# Mutating a nanobody against a bacterial nucleotidyltransferase

Our target is a bacterial nucleotidyltransferase, or possibly one domain of it: MENRLKYKIHQYADAVQNFEESLSIDFNKYPEVVIDSLKSGRVQKFKFCVELLWKTIKIYLWEINGIDSKSPKIVVKDFFNLDNCSVQEYEKLIEMLNDRNKLSHIYSKEQFEEIYNRVVQTLPVFLKVKKVLL

Our starting nanobody, numbered sequentially rather than by an antibody scheme: EVQLVESGGGLVQAGGSLRLSCVASGITESLKYMAWYRQPPGNERDWVATIVGRAIQYADSVKGRFTVSRDNAKNTLYLQMNSLEPEDTATYYCWDLYSFIWGQGTLVTVSS

Co-folded model of the target and the binder:
Amino acid sequence: MENRLKYKIHQYADAVQNFEESLSIDFNKYPEVVIDSLKSGRVQKFKFCVELLWKTIKIYLWEINGIDSKSPKIVVKDFFNLDNCSVQEYEKLIEMLNDRNKLSHIYSKEQFEEIYNRVVQTLPVFLKVKKVLL
Amino acid sequence: EVQLVESGGGLVQAGGSLRLSCVASGITESLKYMAWYRQPPGNERDWVATIVGRAIQYADSVKGRFTVSRDNAKNTLYLQMNSLEPEDTATYYCWDLYSFIWGQGTLVTVSS
Repeated sequence: MENRLKYKIHQYADAVQNFEESLSIDFNKYPEVVIDSLKSGRVQKFKFCVELLWKTIKIYLWEINGIDSKSPKIVVKDFFNLDNCSVQEYEKLIEMLNDRNKLSHIYSKEQFEEIYNRVVQTLPVFLKVKKVLL
Repeated sequence: EVQLVESGGGLVQAGGSLRLSCVASGITESLKYMAWYRQPPGNERDWVATIVGRAIQYADSVKGRFTVSRDNAKNTLYLQMNSLEPEDTATYYCWDLYSFIWGQGTLVTVSS
């Protein structure tokens, strides 16, 4: 039980570290076609982080509070209602869940770039959630 | 509590340069997660640049003209603005992505 939560926190932390490392790449060294691939890689790492975030919080709420939250948004809402994050962090987490869902339906570069710019801004929230879970 | 104070705004001729400063206090993450935004008169706040860890991103409208830098010893984030255009006229804000705190802004006016 305790080991299952620790394992999920470790998986989450590893995903966040991989995302963070991708943000250290200097795009100025690469041609535009490579930059497009690197942006796609950051977005894929973001999607992994979002999946692991809400799944890890779900296990956390069950183990710590006895709460069985059924869907990603309910998991994030219950996490907030139990004073684990601020309202600003909660709103950002909901935006991140919505952006992850939108990424499955993108058909234009303009739509991709809009979401991508928000994706780059998300690392601090992932790190804050990690700190709470540890 | 995080506090952000912008300075360095003023009146400048088109084609000129300015350097804005954002002095931070109370930050637990040494200027790692910051952004610049601007609000043109009568308009919404527009994204200008982001610095997250070592990743720096710029809005297309400022790319190649604006440069973000930081001095961790002074807890100061800079925005170097070159080749200024009248469309760059706005109140410029720094934003701490970690705490969600905004500065009070500094006005930049670019005359033709």

Every structure and every effect on binding that we discuss comes from computation, not from measurement.

## Step 1: F100S

We begin in CDR3 with F100S, which underperforms the starting design in silico by a wide margin. The binder's F100 rests against the target's Q88 and K92, and with serine the nanobody cannot be placed reliably. Even polar side chains like these offer carbon surface for a ring to cover, and serine is probably too small to do so. The starting design remains our incumbent, the best so far and the parent of the next variant.

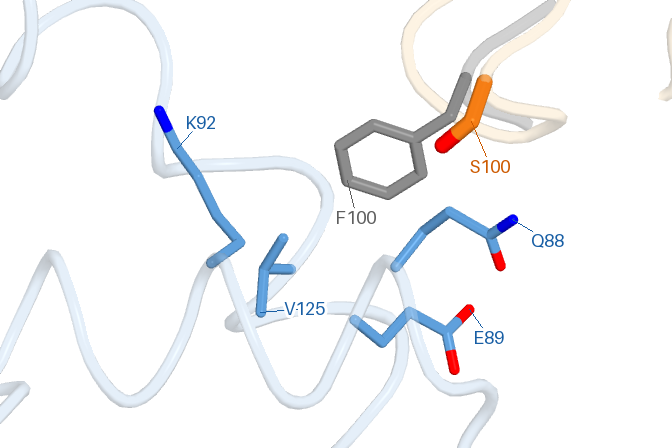
F100S laid onto the earlier pose near target Q88, E89, K92 and V125, with the old side chain gray, the new one orange and target residues blue. Throughout, dashed lines are the polar contacts of just the one model drawn; the text follows the consensus of the predictions, so the two can differ.

## Step 2: Y98F

Y98F, also in CDR3, is expected to hurt. The binder's Y98 lies against target K128 and shares a backbone hydrogen bond with it, whereas phenylalanine leaves the pose uncertain. Only the hydroxyl is gone, and those contacts do not explain why it matters.

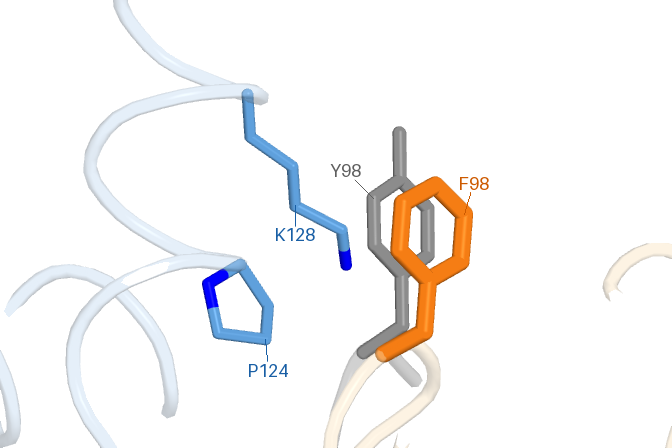
Y98F beside target P124 and K128.

## Step 3: R54A

In CDR2, R54A strongly outperforms the incumbent in silico. Arginine only grazes target L23 and S24. Alanine settles against S24, and its backbone hydrogen-bonds to that of L23. Elsewhere, binder V52 picks up target V120, and binder F100 picks up target V125. Plausibly, removing a long, underused side chain lets the loop sit closer. We carry R54A forward.

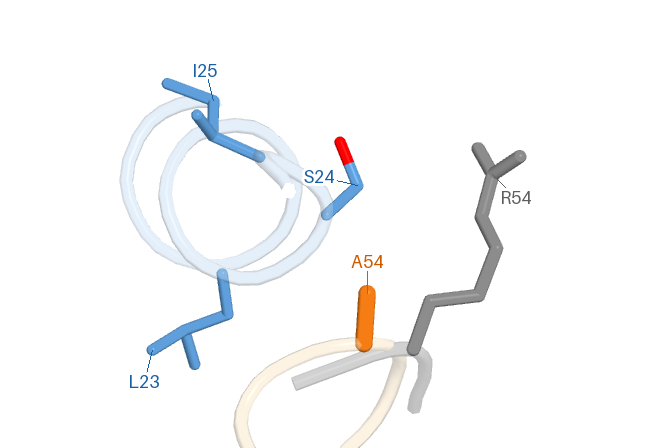
R54A beside target L23, S24 and I25.

## Step 4: L97F+S99P

The CDR3 pair L97F+S99P is expected to hurt badly. In the incumbent, L97 presses on target Q121 and S99 just brushes target K128, but the variant has no dependable placement. A larger ring could crowd the site, or proline could distort the loop; this step cannot separate the two.

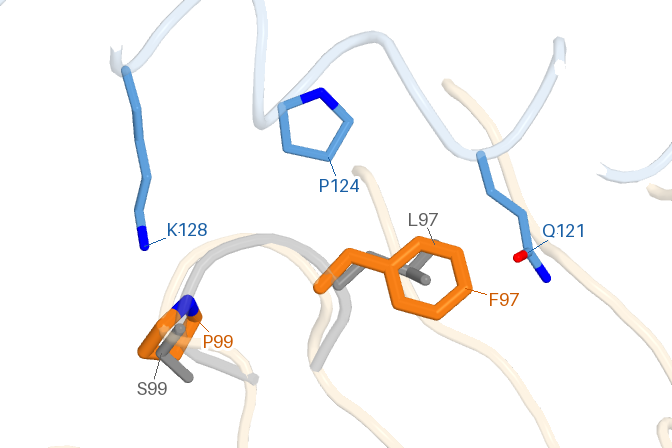
L97F+S99P overlaid on the earlier pose, with target Q121, P124 and K128.

## Step 5: S99D

S99D underperforms in silico. Like serine, aspartate makes only marginal contact with target K128. We might expect a salt bridge from an acid near a lysine, but none appears, so the charge may bring a cost without a compensating bond.

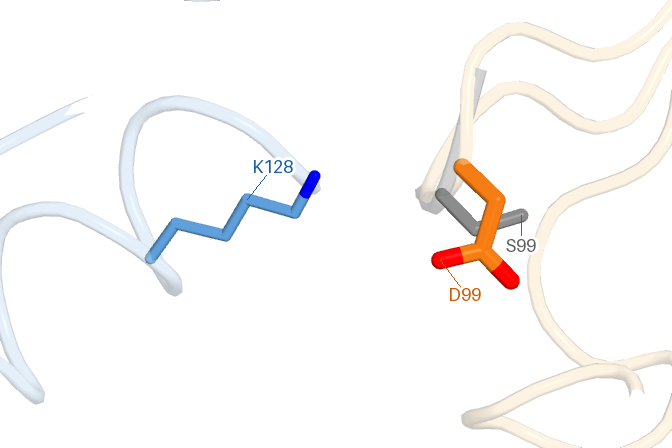
S99D next to target K128.

## Step 6: Y98D

Y98D is expected to hurt severely. In this incumbent, Y98 covers target P124 and K128 and retains the backbone hydrogen bond to K128. With aspartate, no convincing complex emerges. An opposite charge seems a poor substitute for a ring lying against proline and lysine.

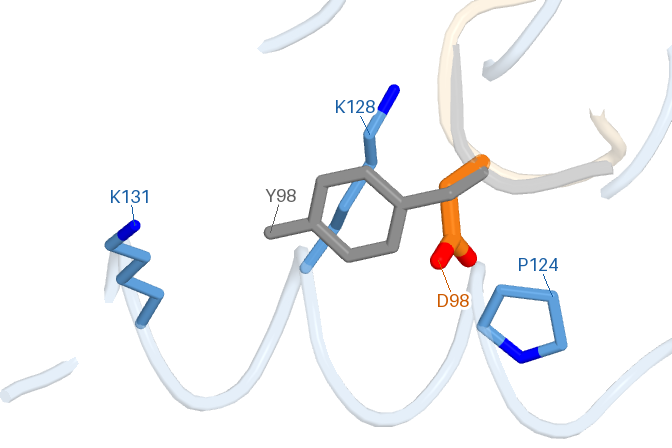
Y98D overlaid on the earlier pose, with target P124, K128 and K131.

## Step 7: L97T

With L97T, the nanobody heavily underperforms in silico. Leucine leans on target Q121, while the threonine variant cannot be positioned with confidence. Threonine is both shorter and more polar, and either property could be responsible.

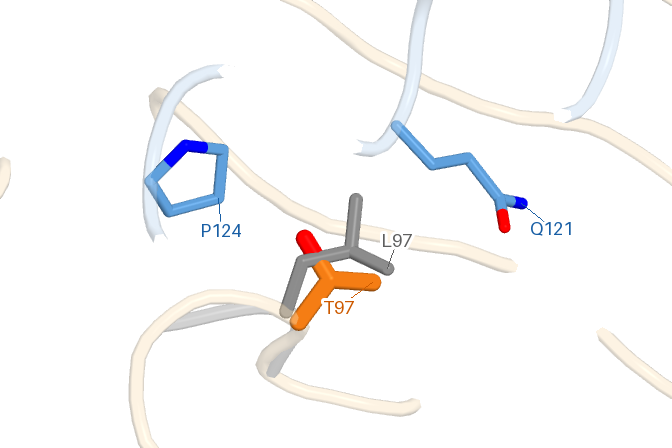
L97T overlaid on the earlier pose, with target Q121 and P124.

## Step 8: L97V

L97V is expected to hurt greatly too. Again, leucine's contact with target Q121 gives way to an uncertain pose. Valine is nonpolar, so polarity alone cannot explain both results. Valine and threonine are short and branch next to the backbone, which suggests that leucine's reach and shape matter.

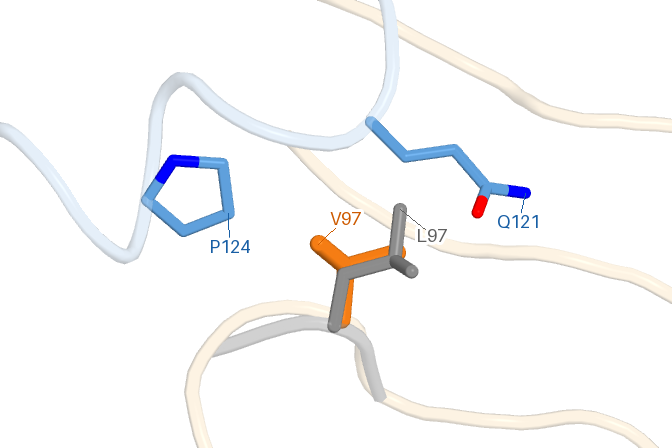
L97V overlaid on the earlier pose, with target Q121 and P124.

## Step 9: Y98H

In silico, Y98H underperforms by a long way. Tyrosine's fit against target P124 and K128 is replaced by no trustworthy arrangement. Histidine and phenylalanine both fall short here, so an aromatic ring alone appears insufficient.

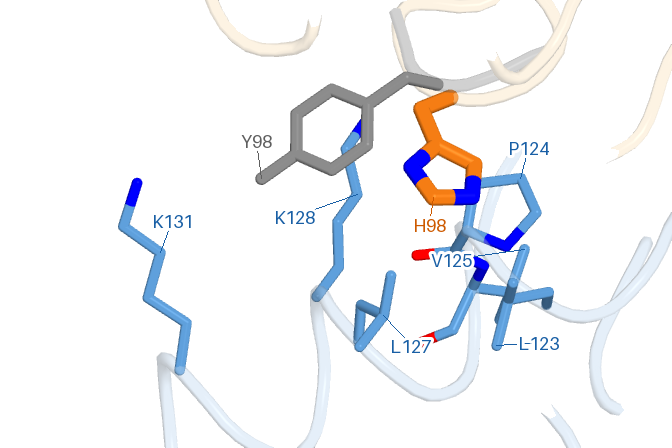
Y98H overlaid on the earlier pose, among target residues including P124, K128 and K131.

## Step 10: Q57H+L97F

Q57H+L97F is expected to hurt substantially. In CDR2, Q57 hydrogen-bonds to target N117 and lies against N117 and V120, while binder L97 meets target Q121. The double mutant finds no reliable pose. L97F now features in two poor variants, which makes it a suspect, though neither isolates it.

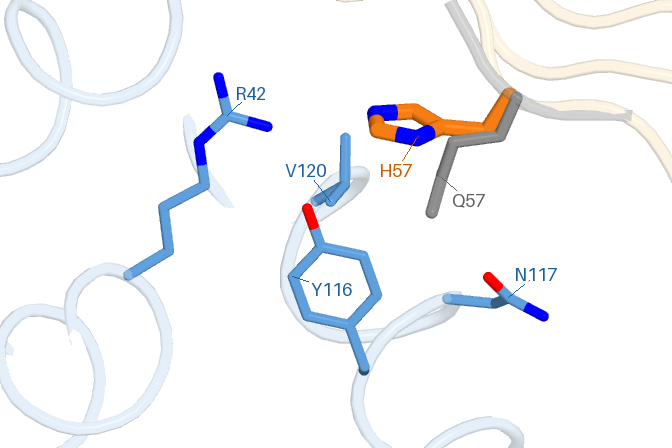
Q57H overlaid on the earlier pose, with target R42, Y116, N117 and V120.

## Step 11: Q57T+Y58H

The CDR2 pair Q57T+Y58H outperforms the incumbent in silico by a large margin. T57 gives up glutamine's hydrogen bond to target N117 and nestles against target Y116 and V120. H58 skims N117, where Y58 had no consistent contact. Meanwhile, binder F100 loses target K92 and V125.

Notice that a design can shed a hydrogen bond and still improve. Compact threonine may fit this patch better, but we cannot credit either mutation alone. Both join R54A in the incumbent.

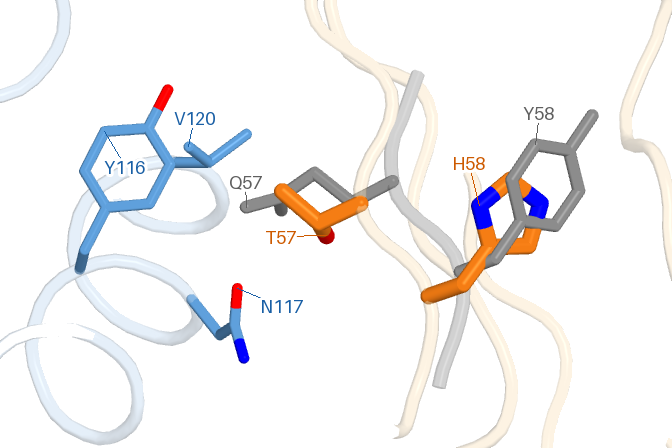
Q57T+Y58H beside target Y116, N117 and V120.

## Step 12: Y33V+Y98K

Y33V+Y98K underperforms drastically in silico. Y33, in CDR1, covers a nonpolar patch of target L123, P124 and L127, and binder Y98 covers the adjoining P124 and K128. With both rings removed, the placement is doubtful, perhaps because so much packing surface goes at once.

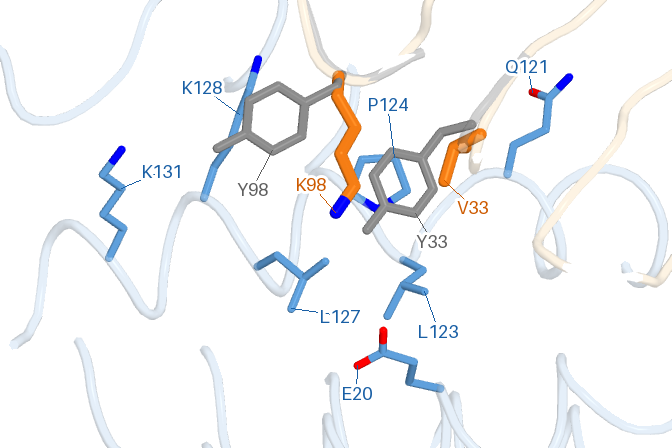
Y33V+Y98K overlaid on the earlier pose, among target residues including L123, P124, L127 and K128.

## Step 13: Y33D

Y33D is expected to hurt a great deal. Tyrosine sits on target L123, P124 and L127, whereas aspartate yields no credible pose. This time position 33 is isolated, and the likely lesson is that leucines and proline offer little to a small, charged group that prefers water.

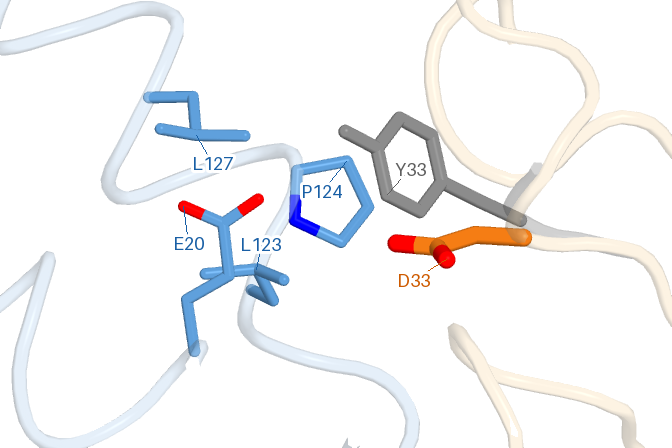
Y33D overlaid on the earlier pose, with target E20, L123, P124 and L127.

## Step 14: T57I+Y98N

T57I+Y98N sharply underperforms in silico. I57 keeps target V120 but loses Y116. N98 loses tyrosine's packing and the backbone bond to target K128, and merely grazes target E89 and P124.

The changes spread. Binder L97 gains target P124, but binder T50 loses its hydrogen bond to target Q121, and binder V52 and A54 come away from target V120 and S24, respectively. The interface appears to shift, and we cannot assign that to one mutation.

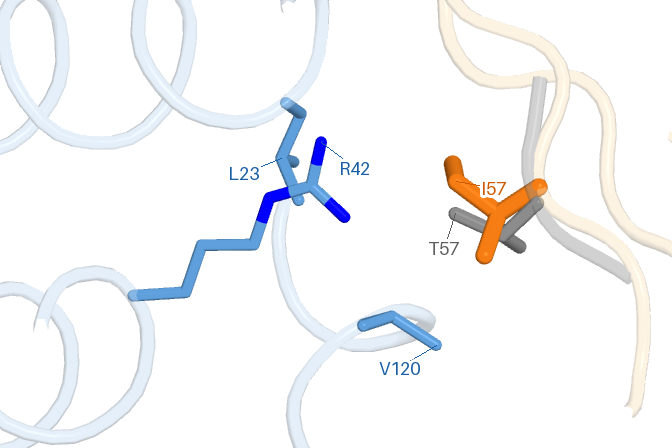
T57I with the old binder laid onto the new pose, near target L23, R42 and V120.

## Step 15: V52I

V52I, in CDR2, is expected to hurt considerably. Valine touches both target V120 and L123. Isoleucine keeps only L123, which binder Y33 now loses. One extra carbon may be enough to unsettle a snug nonpolar fit.

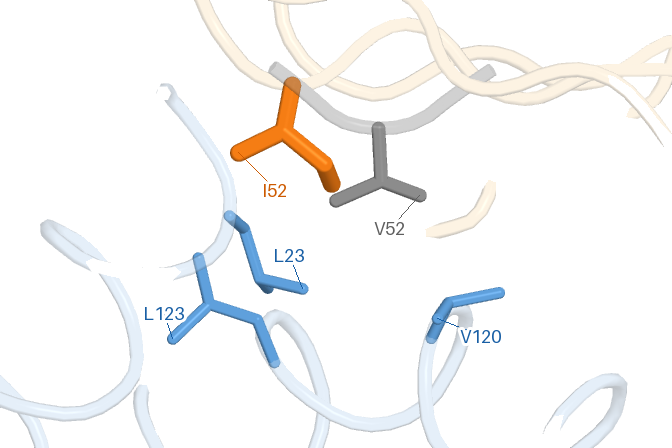
V52I beside target L23, V120 and L123.

## Step 16: Y98N+F100P

Together, Y98N+F100P underperform severely in silico. The incumbent sets Y98 against target P124 and K128, and F100 against target Q88 and E89. The variant has no well-supported pose. Losing two rings, constraining CDR3 with proline, or both could account for this.

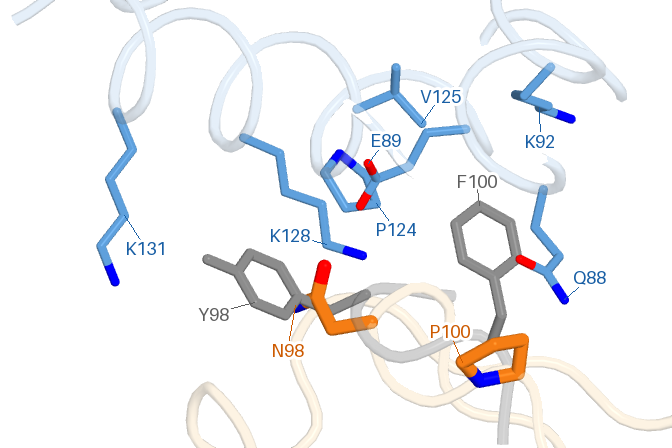
Y98N+F100P overlaid on the earlier pose, among target residues including Q88, E89, P124 and K128.

## Step 17: A54G+F100M

A54G+F100M is expected to hurt badly. G54 preserves the backbone bond to target L23 but loses alanine's contact with target S24. M100 still reaches target Q88 and E89, as phenylalanine does. Both replacements add flexibility, which may be costly even when most contacts survive, but their effects are not separated.

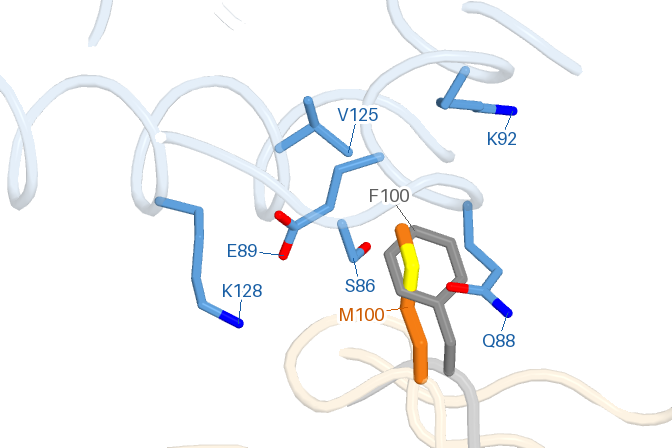
F100M among target residues including Q88, E89, K92 and V125.

## Step 18: G53L

G53L, in CDR2, outperforms the incumbent in silico. Glycine scarcely reaches target L23, while leucine lies against target E20, L23 and L123. Binder Y33 loses L123, but the new side chain seems to more than compensate by filling unused space. We keep G53L.

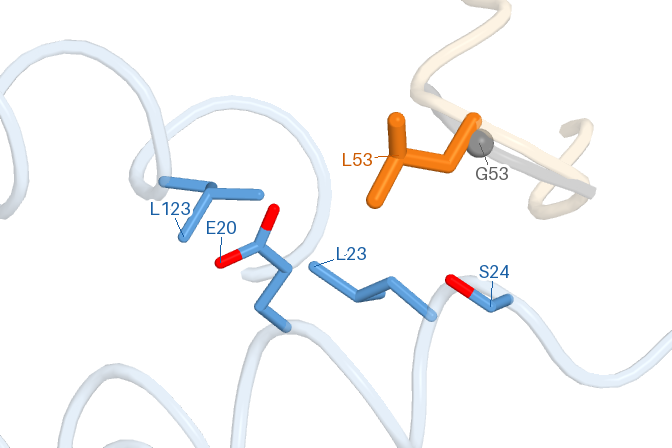
G53L beside target E20, L23, S24 and L123.

## The design with G53L+R54A+Q57T+Y58H

Our best design carries four mutations, all in CDR2. It far outperforms the starting nanobody in silico, and its interface is predicted with confidence.

Its sequence: EVQLVESGGGLVQAGGSLRLSCVASGITESLKYMAWYRQPPGNERDWVATIVLAAITHADSVKGRFTVSRDNAKNTLYLQMNSLEPEDTATYYCWDLYSFIWGQGTLVTVSS

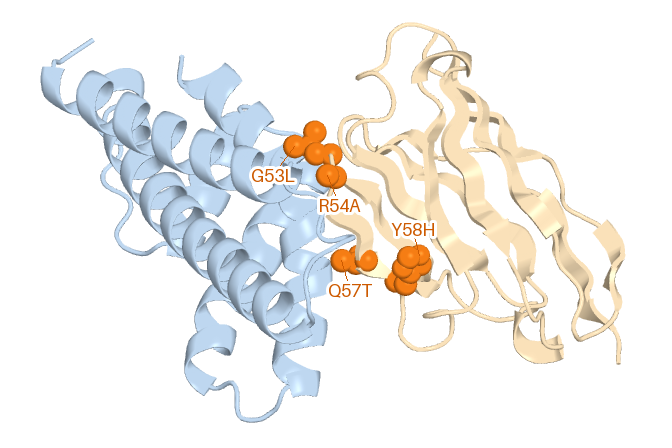
The whole final complex, with the target pale blue, the binder pale orange and side chains that differ from the start as orange spheres.

So what does this target want? The predictions favor keeping the binder residues along the target helix from Q121 to K131. That means Y33 over P124 and L127, leucine at 97 against Q121, and Y98 against P124 and K128, with hydrogen bonds to K128 and, in the final model, K131. They also favor retaining F100 beside target Q88 and E89. Binder W47 on target N117 and binder T50 bonded to target Q121 add support, though neither is varied here.

In CDR2, the predictions favor matching side-chain size to the available space: valine at 52 on target V120 and L123, leucine at 53 reaching target L23 and L123, and small alanines at 54 and 55 whose backbones bond to target L23. They prefer threonine at 57 against target Y116, N117 and V120, at least when paired with H58.

They disfavor arginine at 54, isoleucine at 52, short branched residues at 97, serine at 100, aspartate at 33 or 99, and every replacement tried for Y98. Above all, they favor close packing and backbone hydrogen bonds over placing an acid near the target's K128.